Target, an ankyrin repeat protein: MEKSEKERVKELLIATKYGVSASEIPIIIQVSQERGLTIIKQLIADGEDVHALGAGENPEELVLYSIGSIDDSITQYE

Starting antibody Fv, with VH and VL each numbered sequentially: VH: QVQLVQSGAEVKKPGASVKVSCKGSGYTFSKSVIHWVRQAPGQRLEWIGEILAIFNIKKYNQKFKGRVTLTVDISASTAYMELSSLRSEDTAVYYCARQGLSFLDRDAIWGQGTLVTVSS VL: DVVMTQSPLSLPVTPGEPASISCRSSQSLLVPYGLNHLNWYLQKPGQSPQLLIYGGSNRASGVPDRFSGSGSGTDFTLKISRVEAEDVGVYYCMQDRQDPPTFGQGTKVEIK

Backbone model:
């Protein structure tokens, strides 16, 4: 069964352990980087819990997208 | 050529601390996950924790809660694992391993290991 | 924690013959895109572990094609089509689907 580009991006963002960068999207699911970023914006508008770790002004910075938080800097198990 | 070089063997008394270093070369250190794993004699490999270098995000195996601190020095391409309140059961070879942050890049390169001996 | 169970724990082999190692996980390791978060390592005597197979079936860089991984979900197999003397050591499966990553008991492969 063939899934839409939007469904494939959403599933990837849910499945990732460390998040996924925009440049990885074409390699993993064969959706262009530009189209992948557009879909991520659509998911945010839909109310999905999208996180962008490392987001900044510099387009060369590493930014990792996920649905659900991957920011674990203060997570400790007691 | 990707390479991880760890600090040398340590002998410690119970209650002391040890800090093991792991220096990387041949890859972009900041875009890496550095894992720490140990192997006590005759035991399974045991994951201690990981640090996502550029983000300074840390996860610890709950078994080591409160005794392990992971840090990185990105400018020196070096990761550190400090284990405190040492017990004889902590005698093991401690490994660091580098993995890329890519979902599909699961290749892992391991350091040579650091023997830590905890003896009275 | 996900429990990883290997069999056999000891595997004496004759060079030139095939060998097979089984790994079972207590939970499914499958993620979308057909990937399984199941890895195989070889620790040769006196060395650190080296990755052989990742994602259930993908050979790591530089690993000979006599090594292959198969299986999905909870059942995985590492096969060596023709064992060579340099293949001795302890083989581990490892899951990295769920924290903490966990290893199997190891399978010691030795020449009989």
């Amino acid at each position: 069964m063939e899934k839409s580009e939007k469904e494939r991006v959403k599933e990837l963002l849910i499945a990732t352990k460390y998040g996924v960068s925009a440049s990885e999207i074409p390699i993993i699911i064969q959706v262009s980087q530009e189209r992948g970023l557009t879909i991520i914006k659509q998911l945010i508008a839909d109310g999905e819990d999208v996180h962008a770790l490392g987001a900044g002004e510099n387009p060369e910075e590493l930014v990792l997208y996920s649905i659900g938080s991957i920011d674990d800097s203060i997570t400790q198990y007691e | 050529q990707v390479q991880l070089v760890q600090s040398g063997a340590e002998v410690k008394k119970p209650g002391a601390s040890v800090k093991v270093s792991c220096k990387g070369s041949g890859y972009t250190f900041s875009k890496s996950v550095i894992h720490w794993v140990r192997q006590a004699p005759g035991q399974r490999l045991e994951w201690i924790g990981e640090i996502l270098a550029i983000f300074n995000i840390k996860k610890y195996n709950q078994k080591f809660k409160g005794r392990v601190t992971l840090t990185v020095d990105i400018s020196a391409s070096t990761a550190y694992m400090e284990l405190s309140s040492l017990r004889s059961e902590d005698t093991a070879v401690y490994y660091c391993a580098r993995q890329g942050l890519s979902f599909l890049d699961r290749d892992a390169i391991w350091g040579q290991g650091t023997l830590v001996t905890v003896s009275s | 924690d996900v429990v990883m169970t290997q069999s056999p724990l000891s595997l004496p082999v004759t060079p030139g013959e095939p060998a097979s190692i089984s790994c079972r996980s207590s939970q499914s390791l499958l993620v979308p895109y057909g990937l399984n978060h199941l890895n195989w390592y070889l620790q040769k005597p006196g060395q650190s572990p080296q990755l052989l197979i990742y994602g259930g079936s993908n050979r790591a860089s530089g690993v000979p094609d006599r090594f292959s991984g198969s299986g999905s979900g909870t059942d995985f197999t590492l096969k060596i089509s023709r064992v060579e003397a340099e293949d001795v050591g302890v083989y581990y499966c490892m899951q990295d689907r769920q924290d903490p990553p966990t290893f199997g008991q190891g399978t010691k492969v030795e020449i009989k």

Nothing here is measured experimentally; both the structures and the binding effects are computational predictions.

## Design 1: VH position 102

Is VH S102E affinity-enhancing, affinity-reducing or neutral? It is predicted to be affinity-enhancing. In CDR-H3, serine hydrogen-bonds to target E24. Glutamate bonds to target S21 instead and lies against E24 and L62, while VH L104 gains contact with target E24. The longer reach seems to outweigh the cost of bringing two negative charges together. This design becomes the baseline.

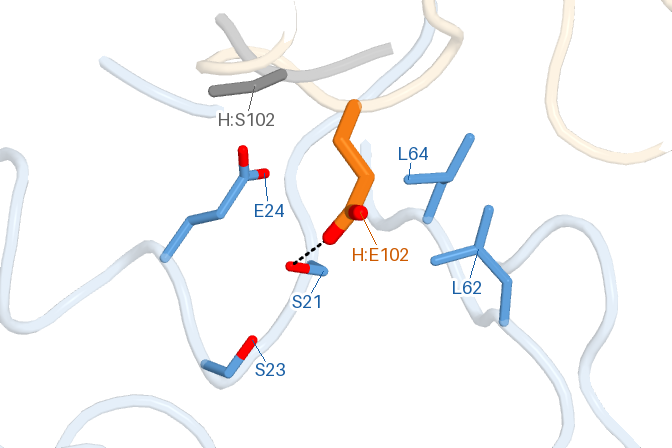
VH S102E, with the old side chain in gray, the new one in orange, and target S21, S23, E24, L62 and L64 in blue. Throughout, dashed lines are the polar contacts of just the one model drawn; the text goes by what most predictions agree on, which may be fewer bonds.

## Design 2: VH position 31

Does VH K31Q strengthen the binder's hold on the target? No, predicted binding stays roughly where it was. This CDR-H1 lysine only grazes target L62. Glutamine makes fuller contact with it, and VH E102 settles against target S21, but neither gain brings a clear benefit. The baseline keeps lysine.

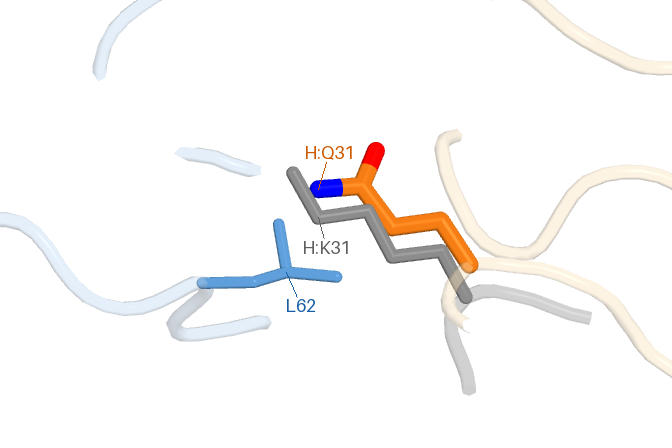
VH K31Q beside target L62.

## Design 3: VH positions 52, 55 and 102

What would you expect from VH L52F + VH F55I + VH E102D? Expect much weaker binding. In the baseline's CDR-H2, VH L52 rests against target Y18 and VH F55 against target L53 and G54, while in CDR-H3, VH E102 bonds to target S21. The variant cannot be placed reliably on the target, so its contacts are unknown and no single mutation can be blamed. None is kept.

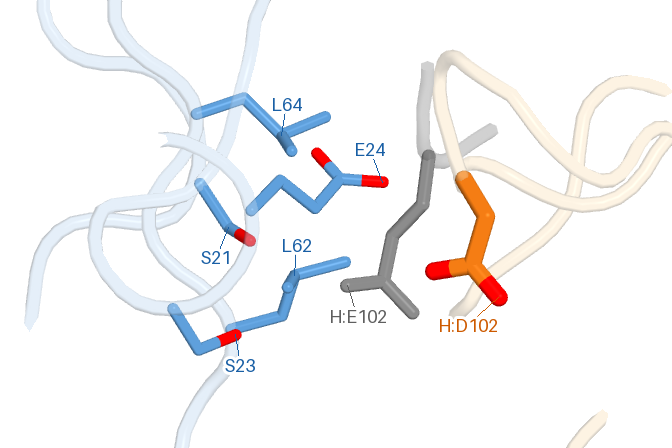
VH E102D with target S21, E24 and L62.

## Design 4: VH position 103

How does VH F103L affect complex formation? It is predicted to leave it about the same. In CDR-H3, leucine retains phenylalanine's contacts with target T16, V20 and I28 and its backbone hydrogen bond to target E24, but loses target L12. Among other shifts, VL H37 loses a hydrogen bond to the backbone of target A15. A smaller hydrophobic side chain appears adequate for this largely nonpolar patch, and the baseline stands.

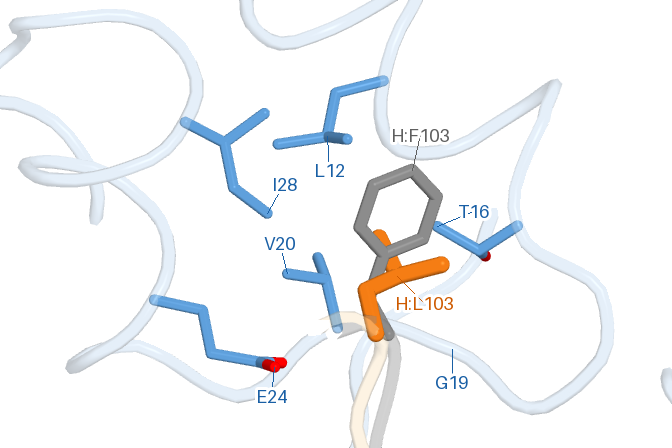
VH F103L among target L12, T16, V20, E24 and I28.

## Design 5: VH positions 52 and 103, VL position 32

How would you classify VH L52F + VH F103L + VL P32R? It is computed to be strongly affinity-reducing. Beforehand, VH L52 touches target Y18, VH F103 sits by target V20 and I28, and VL P32 in CDR-L1 meets target E11 and I14. No dependable bound structure emerges afterward. Since VH F103L is tolerated alone, suspicion falls on the other mutations or on the combination. The baseline is unchanged.

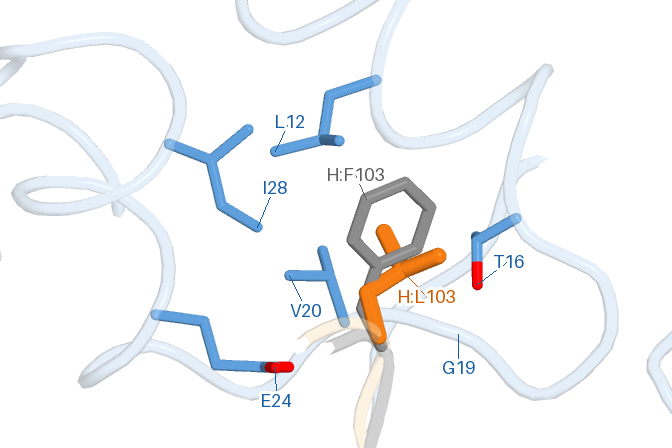
VH F103L with target L12, T16, V20, E24 and I28.

## Design 6: VH position 58, VL positions 31 and 33

Does VH K58T + VL V31K + VL Y33F tighten the binder's grip? Yes, it greatly strengthens predicted binding. VH 58 remains at the fringe of the interface, and VL 31 touches target A15 as either valine or lysine. VL F33 keeps tyrosine's contacts with target E11, L12, I28 and I29 and adds a hydrogen bond from its backbone to E11.

Elsewhere, VH S30 gains a hydrogen bond to target E60, and VH I54 meets target P59. A ring without a hydroxyl may suit the mostly hydrophobic surroundings of VL 33, though this design alone cannot assign credit. All three mutations enter the baseline.

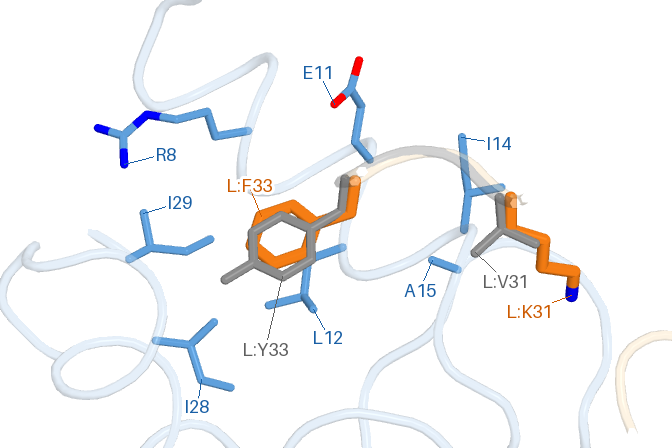
VL Y33F and VL V31K near target E11, L12, A15, I28 and I29.

## Design 7: VH position 102

What should happen with VH E102D alone? Expect weaker binding. Aspartate stays close to the negative charge of target E24 but loses glutamate's hydrogen bond to target S21 and its contact with L62. VH S30 also parts from target E60. One carbon shorter, the side chain seems to pay the electrostatic cost without reaching the partners that repay it. Glutamate stays.

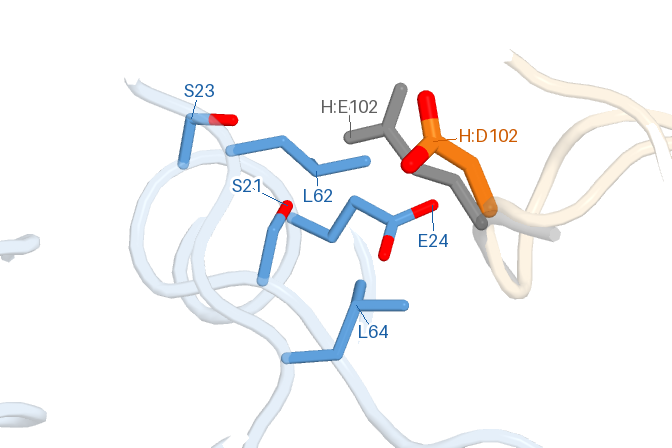
VH E102D beside target S21, E24 and L62.

## Design 8: VH position 58

What does the reversion VH T58K do to complex formation? It is predicted to leave it essentially unaffected. At this CDR-H2 position, threonine brushes target I74 and lysine brushes target T75. Neither engages the target much, which suggests that the gain in design 6 comes from the VL mutations. The baseline retains threonine.

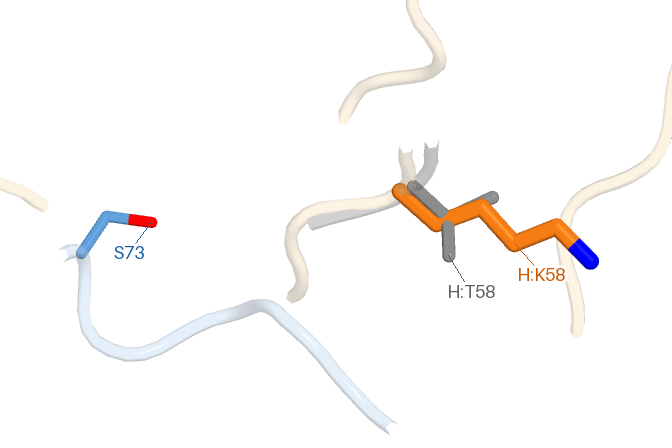
VH T58K near target S73.

## Design 9: VH position 102

Does VH E102H enhance affinity, reduce it or leave it alone? It sharply reduces predicted affinity. Histidine still touches target E24, but the hydrogen bond to target S21 and the contact with L62 disappear. Removing the like-charge pairing does not compensate, which supports the idea that glutamate's reach and bonding geometry matter more. The mutation is dropped.

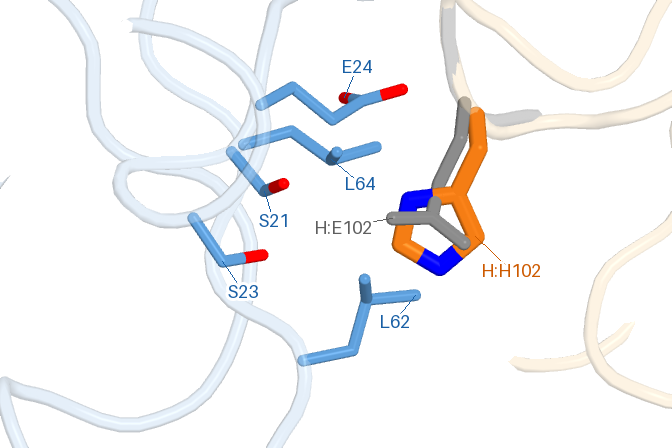
VH E102H with target S21, E24 and L62.

## Design 10: VH positions 30, 55 and 103

Does VH S30T + VH F55R + VH F103Y strengthen binding? No, modelled binding gets much weaker. Threonine loses serine's hydrogen bond to target E60. Where VH F55 covers target L53, G54, L62 and L64, arginine keeps only L53. VH Y103 trades target L12 for T16. A charged side chain is plausibly a poor match for the leucine-rich patch, but its effect is not isolated here. The baseline stands.

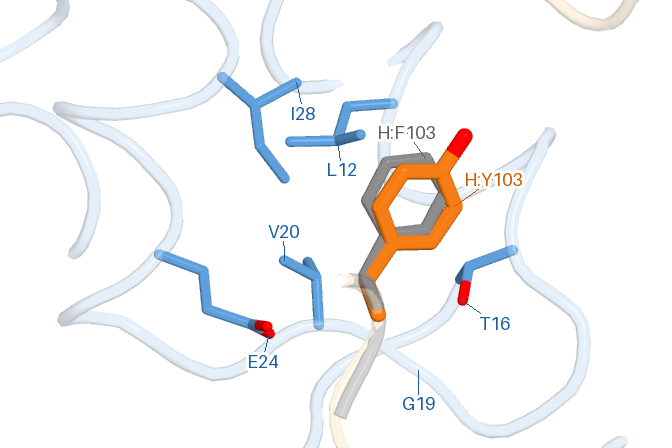
VH F103Y among target L12, T16, V20, E24 and I28.

## Design 11: VL position 33

What would you expect from the reversion VL F33Y? Expect weaker binding. Tyrosine touches the same target residues, E11, L12, I28 and I29, but loses the backbone hydrogen bond to E11 and bonds to the backbone of I28 instead. The new bond may not repay the cost of taking a hydroxyl out of water. This single mutation supports a role for VL Y33F in the gain of design 6, and phenylalanine stays.

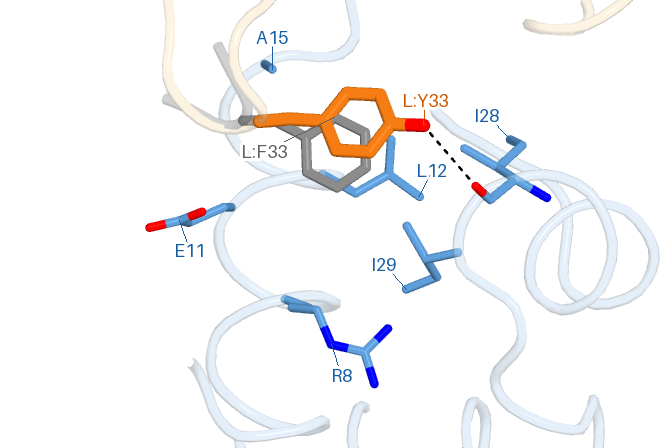
VL F33Y beside target E11, L12, I28 and I29.

## Design 12: VH positions 102 to 104

How does complex formation respond to VH E102K + VH F103N + VH L104Y? It is predicted to be strongly disfavoured. In the baseline, this CDR-H3 stretch hydrogen-bonds to target S21 and E24 and covers target L12, V20, I27 and I28. The mutations reverse a charge, replace a hydrophobic ring with an amide and add bulk. Any of these could hurt, but the modelled complex is too uncertain to show new contacts. None is carried forward.

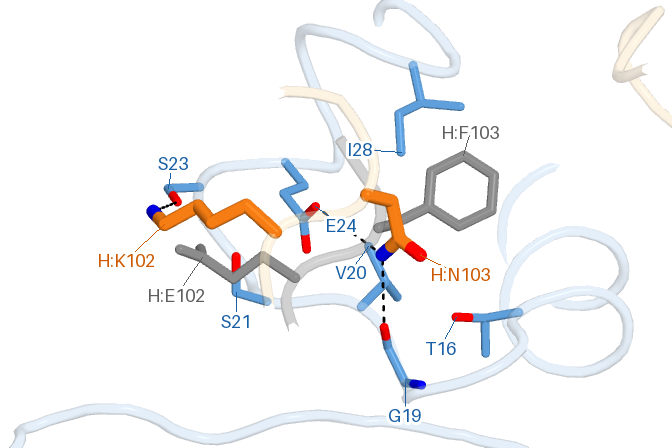
VH F103N and VH E102K with target T16, V20, S21, E24 and I28.

## Design 13: VH position 103, VL positions 31 and 33

Is VH F103Y + VL K31N + VL F33Y affinity-enhancing, affinity-reducing or neutral? It is predicted to be affinity-reducing. VH Y103 keeps phenylalanine's contacts and adds target T16, but the binder shifts on the target. VL N31 loses target A15, and VL Y33 leaves its usual partners for target I14. The result agrees with design 11, although the other mutations may also contribute. The baseline is retained.

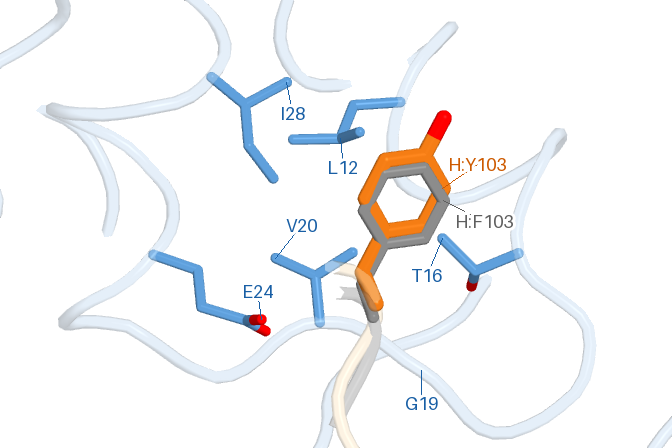
VH F103Y with target L12, T16, V20, E24 and I28.

## Design 14: VH positions 57 and 100, VL position 37

Does VH I57M + VH G100I + VL H37V give a firmer hold? No, predicted binding is far weaker. VH M57 keeps target L53 and adds Y77, while VH I100 loses glycine's faint contact with target Y18. At VL 37, valine's side chain cannot make histidine's hydrogen bond to the backbone of target A15. VH S30 also loses target E60. These losses may outweigh the new contacts around target Y77, and the set is discarded.

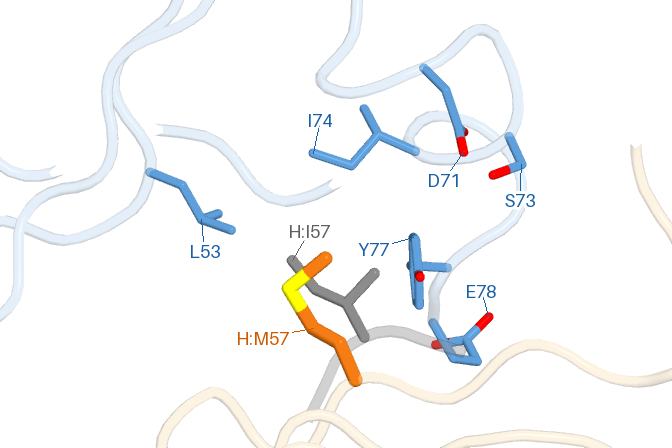
VH I57M near target L53, I74 and Y77.

## Design 15: VL position 30

What is likely to follow from VL L30G? Expect much weaker binding. Neither leucine nor glycine touches the target consistently, so direct contacts do not explain the result. Glycine may loosen CDR-L1 by removing a supporting side chain and freeing the backbone. In keeping with an indirect effect, VL P32 loses target I14 and VH F55 loses target L62. The baseline keeps leucine.

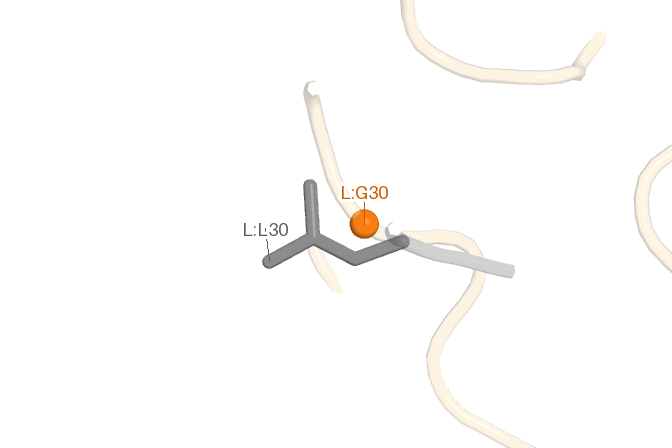
VL L30G, with no target residue close enough to draw.

## Design 16: VH position 103, VL positions 33 and 35

What do you predict for complex formation with VH F103Y + VL F33M + VL L35N? It is computed to be disfavoured. VH Y103 preserves the existing contacts and adds target T16. VL M33 gains target A15 but loses I28, I29 and the hydrogen bond to E11. VL N35 only skims target A15, which leucine rests against. Poorer hydrophobic coverage by CDR-L1 is a plausible cause, though the mutations are not separated. None is kept.

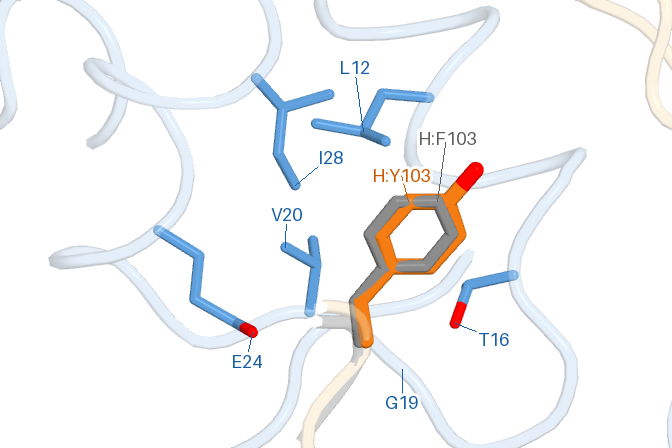
VH F103Y beside target L12, T16, V20, E24 and I28.

## What this target wants from a binder

The best overall is design 6, which carries VH K58T + VH S102E + VL V31K + VL Y33F and is predicted to bind far better than the starting antibody.

Final sequence: VH: QVQLVQSGAEVKKPGASVKVSCKGSGYTFSKSVIHWVRQAPGQRLEWIGEILAIFNITKYNQKFKGRVTLTVDISASTAYMELSSLRSEDTAVYYCARQGLEFLDRDAIWGQGTLVTVSS VL: DVVMTQSPLSLPVTPGEPASISCRSSQSLLKPFGLNHLNWYLQKPGQSPQLLIYGGSNRASGVPDRFSGSGSGTDFTLKISRVEAEDVGVYYCMQDRQDPPTFGQGTKVEIK

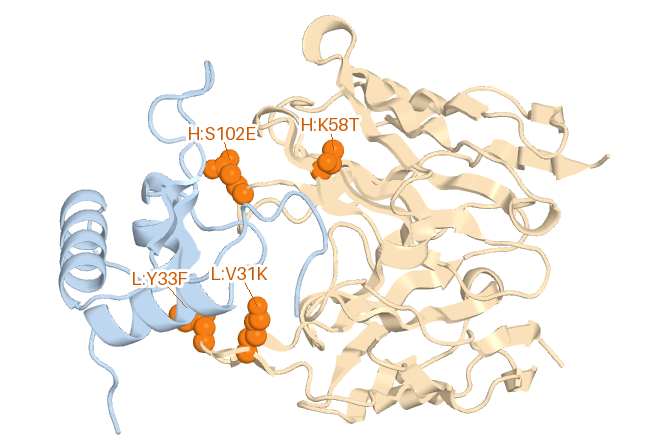
The final complex, with the target in pale blue, the binder in pale orange and the mutated side chains as orange spheres.

The predictions most clearly favour glutamate at VH 102, long enough to reach target S21 and L62, and phenylalanine at VL 33, against target L12, I28 and I29. VH 103 suits a hydrophobic side chain, either phenylalanine or leucine. VH 31 and VH 58 tolerate the swaps tried, and the separate value of VL K31 is unknown.

The rest of the modelled interface includes VH V33, E50, L52 and L101 around target Y18, VH F55 on target L53, L62 and L64, and VH L104 on target I27 and I28. Hydrogen bonds join VH S30 to target E60 and VL H37 to target A15. These binder positions are mutated only in combination or not at all, so preserving their chemistry is a cautious default.

The predictions argue against serine, aspartate or histidine at VH 102, tyrosine at VL 33, and glycine at VL 30, where leucine appears to support the interface without being part of it.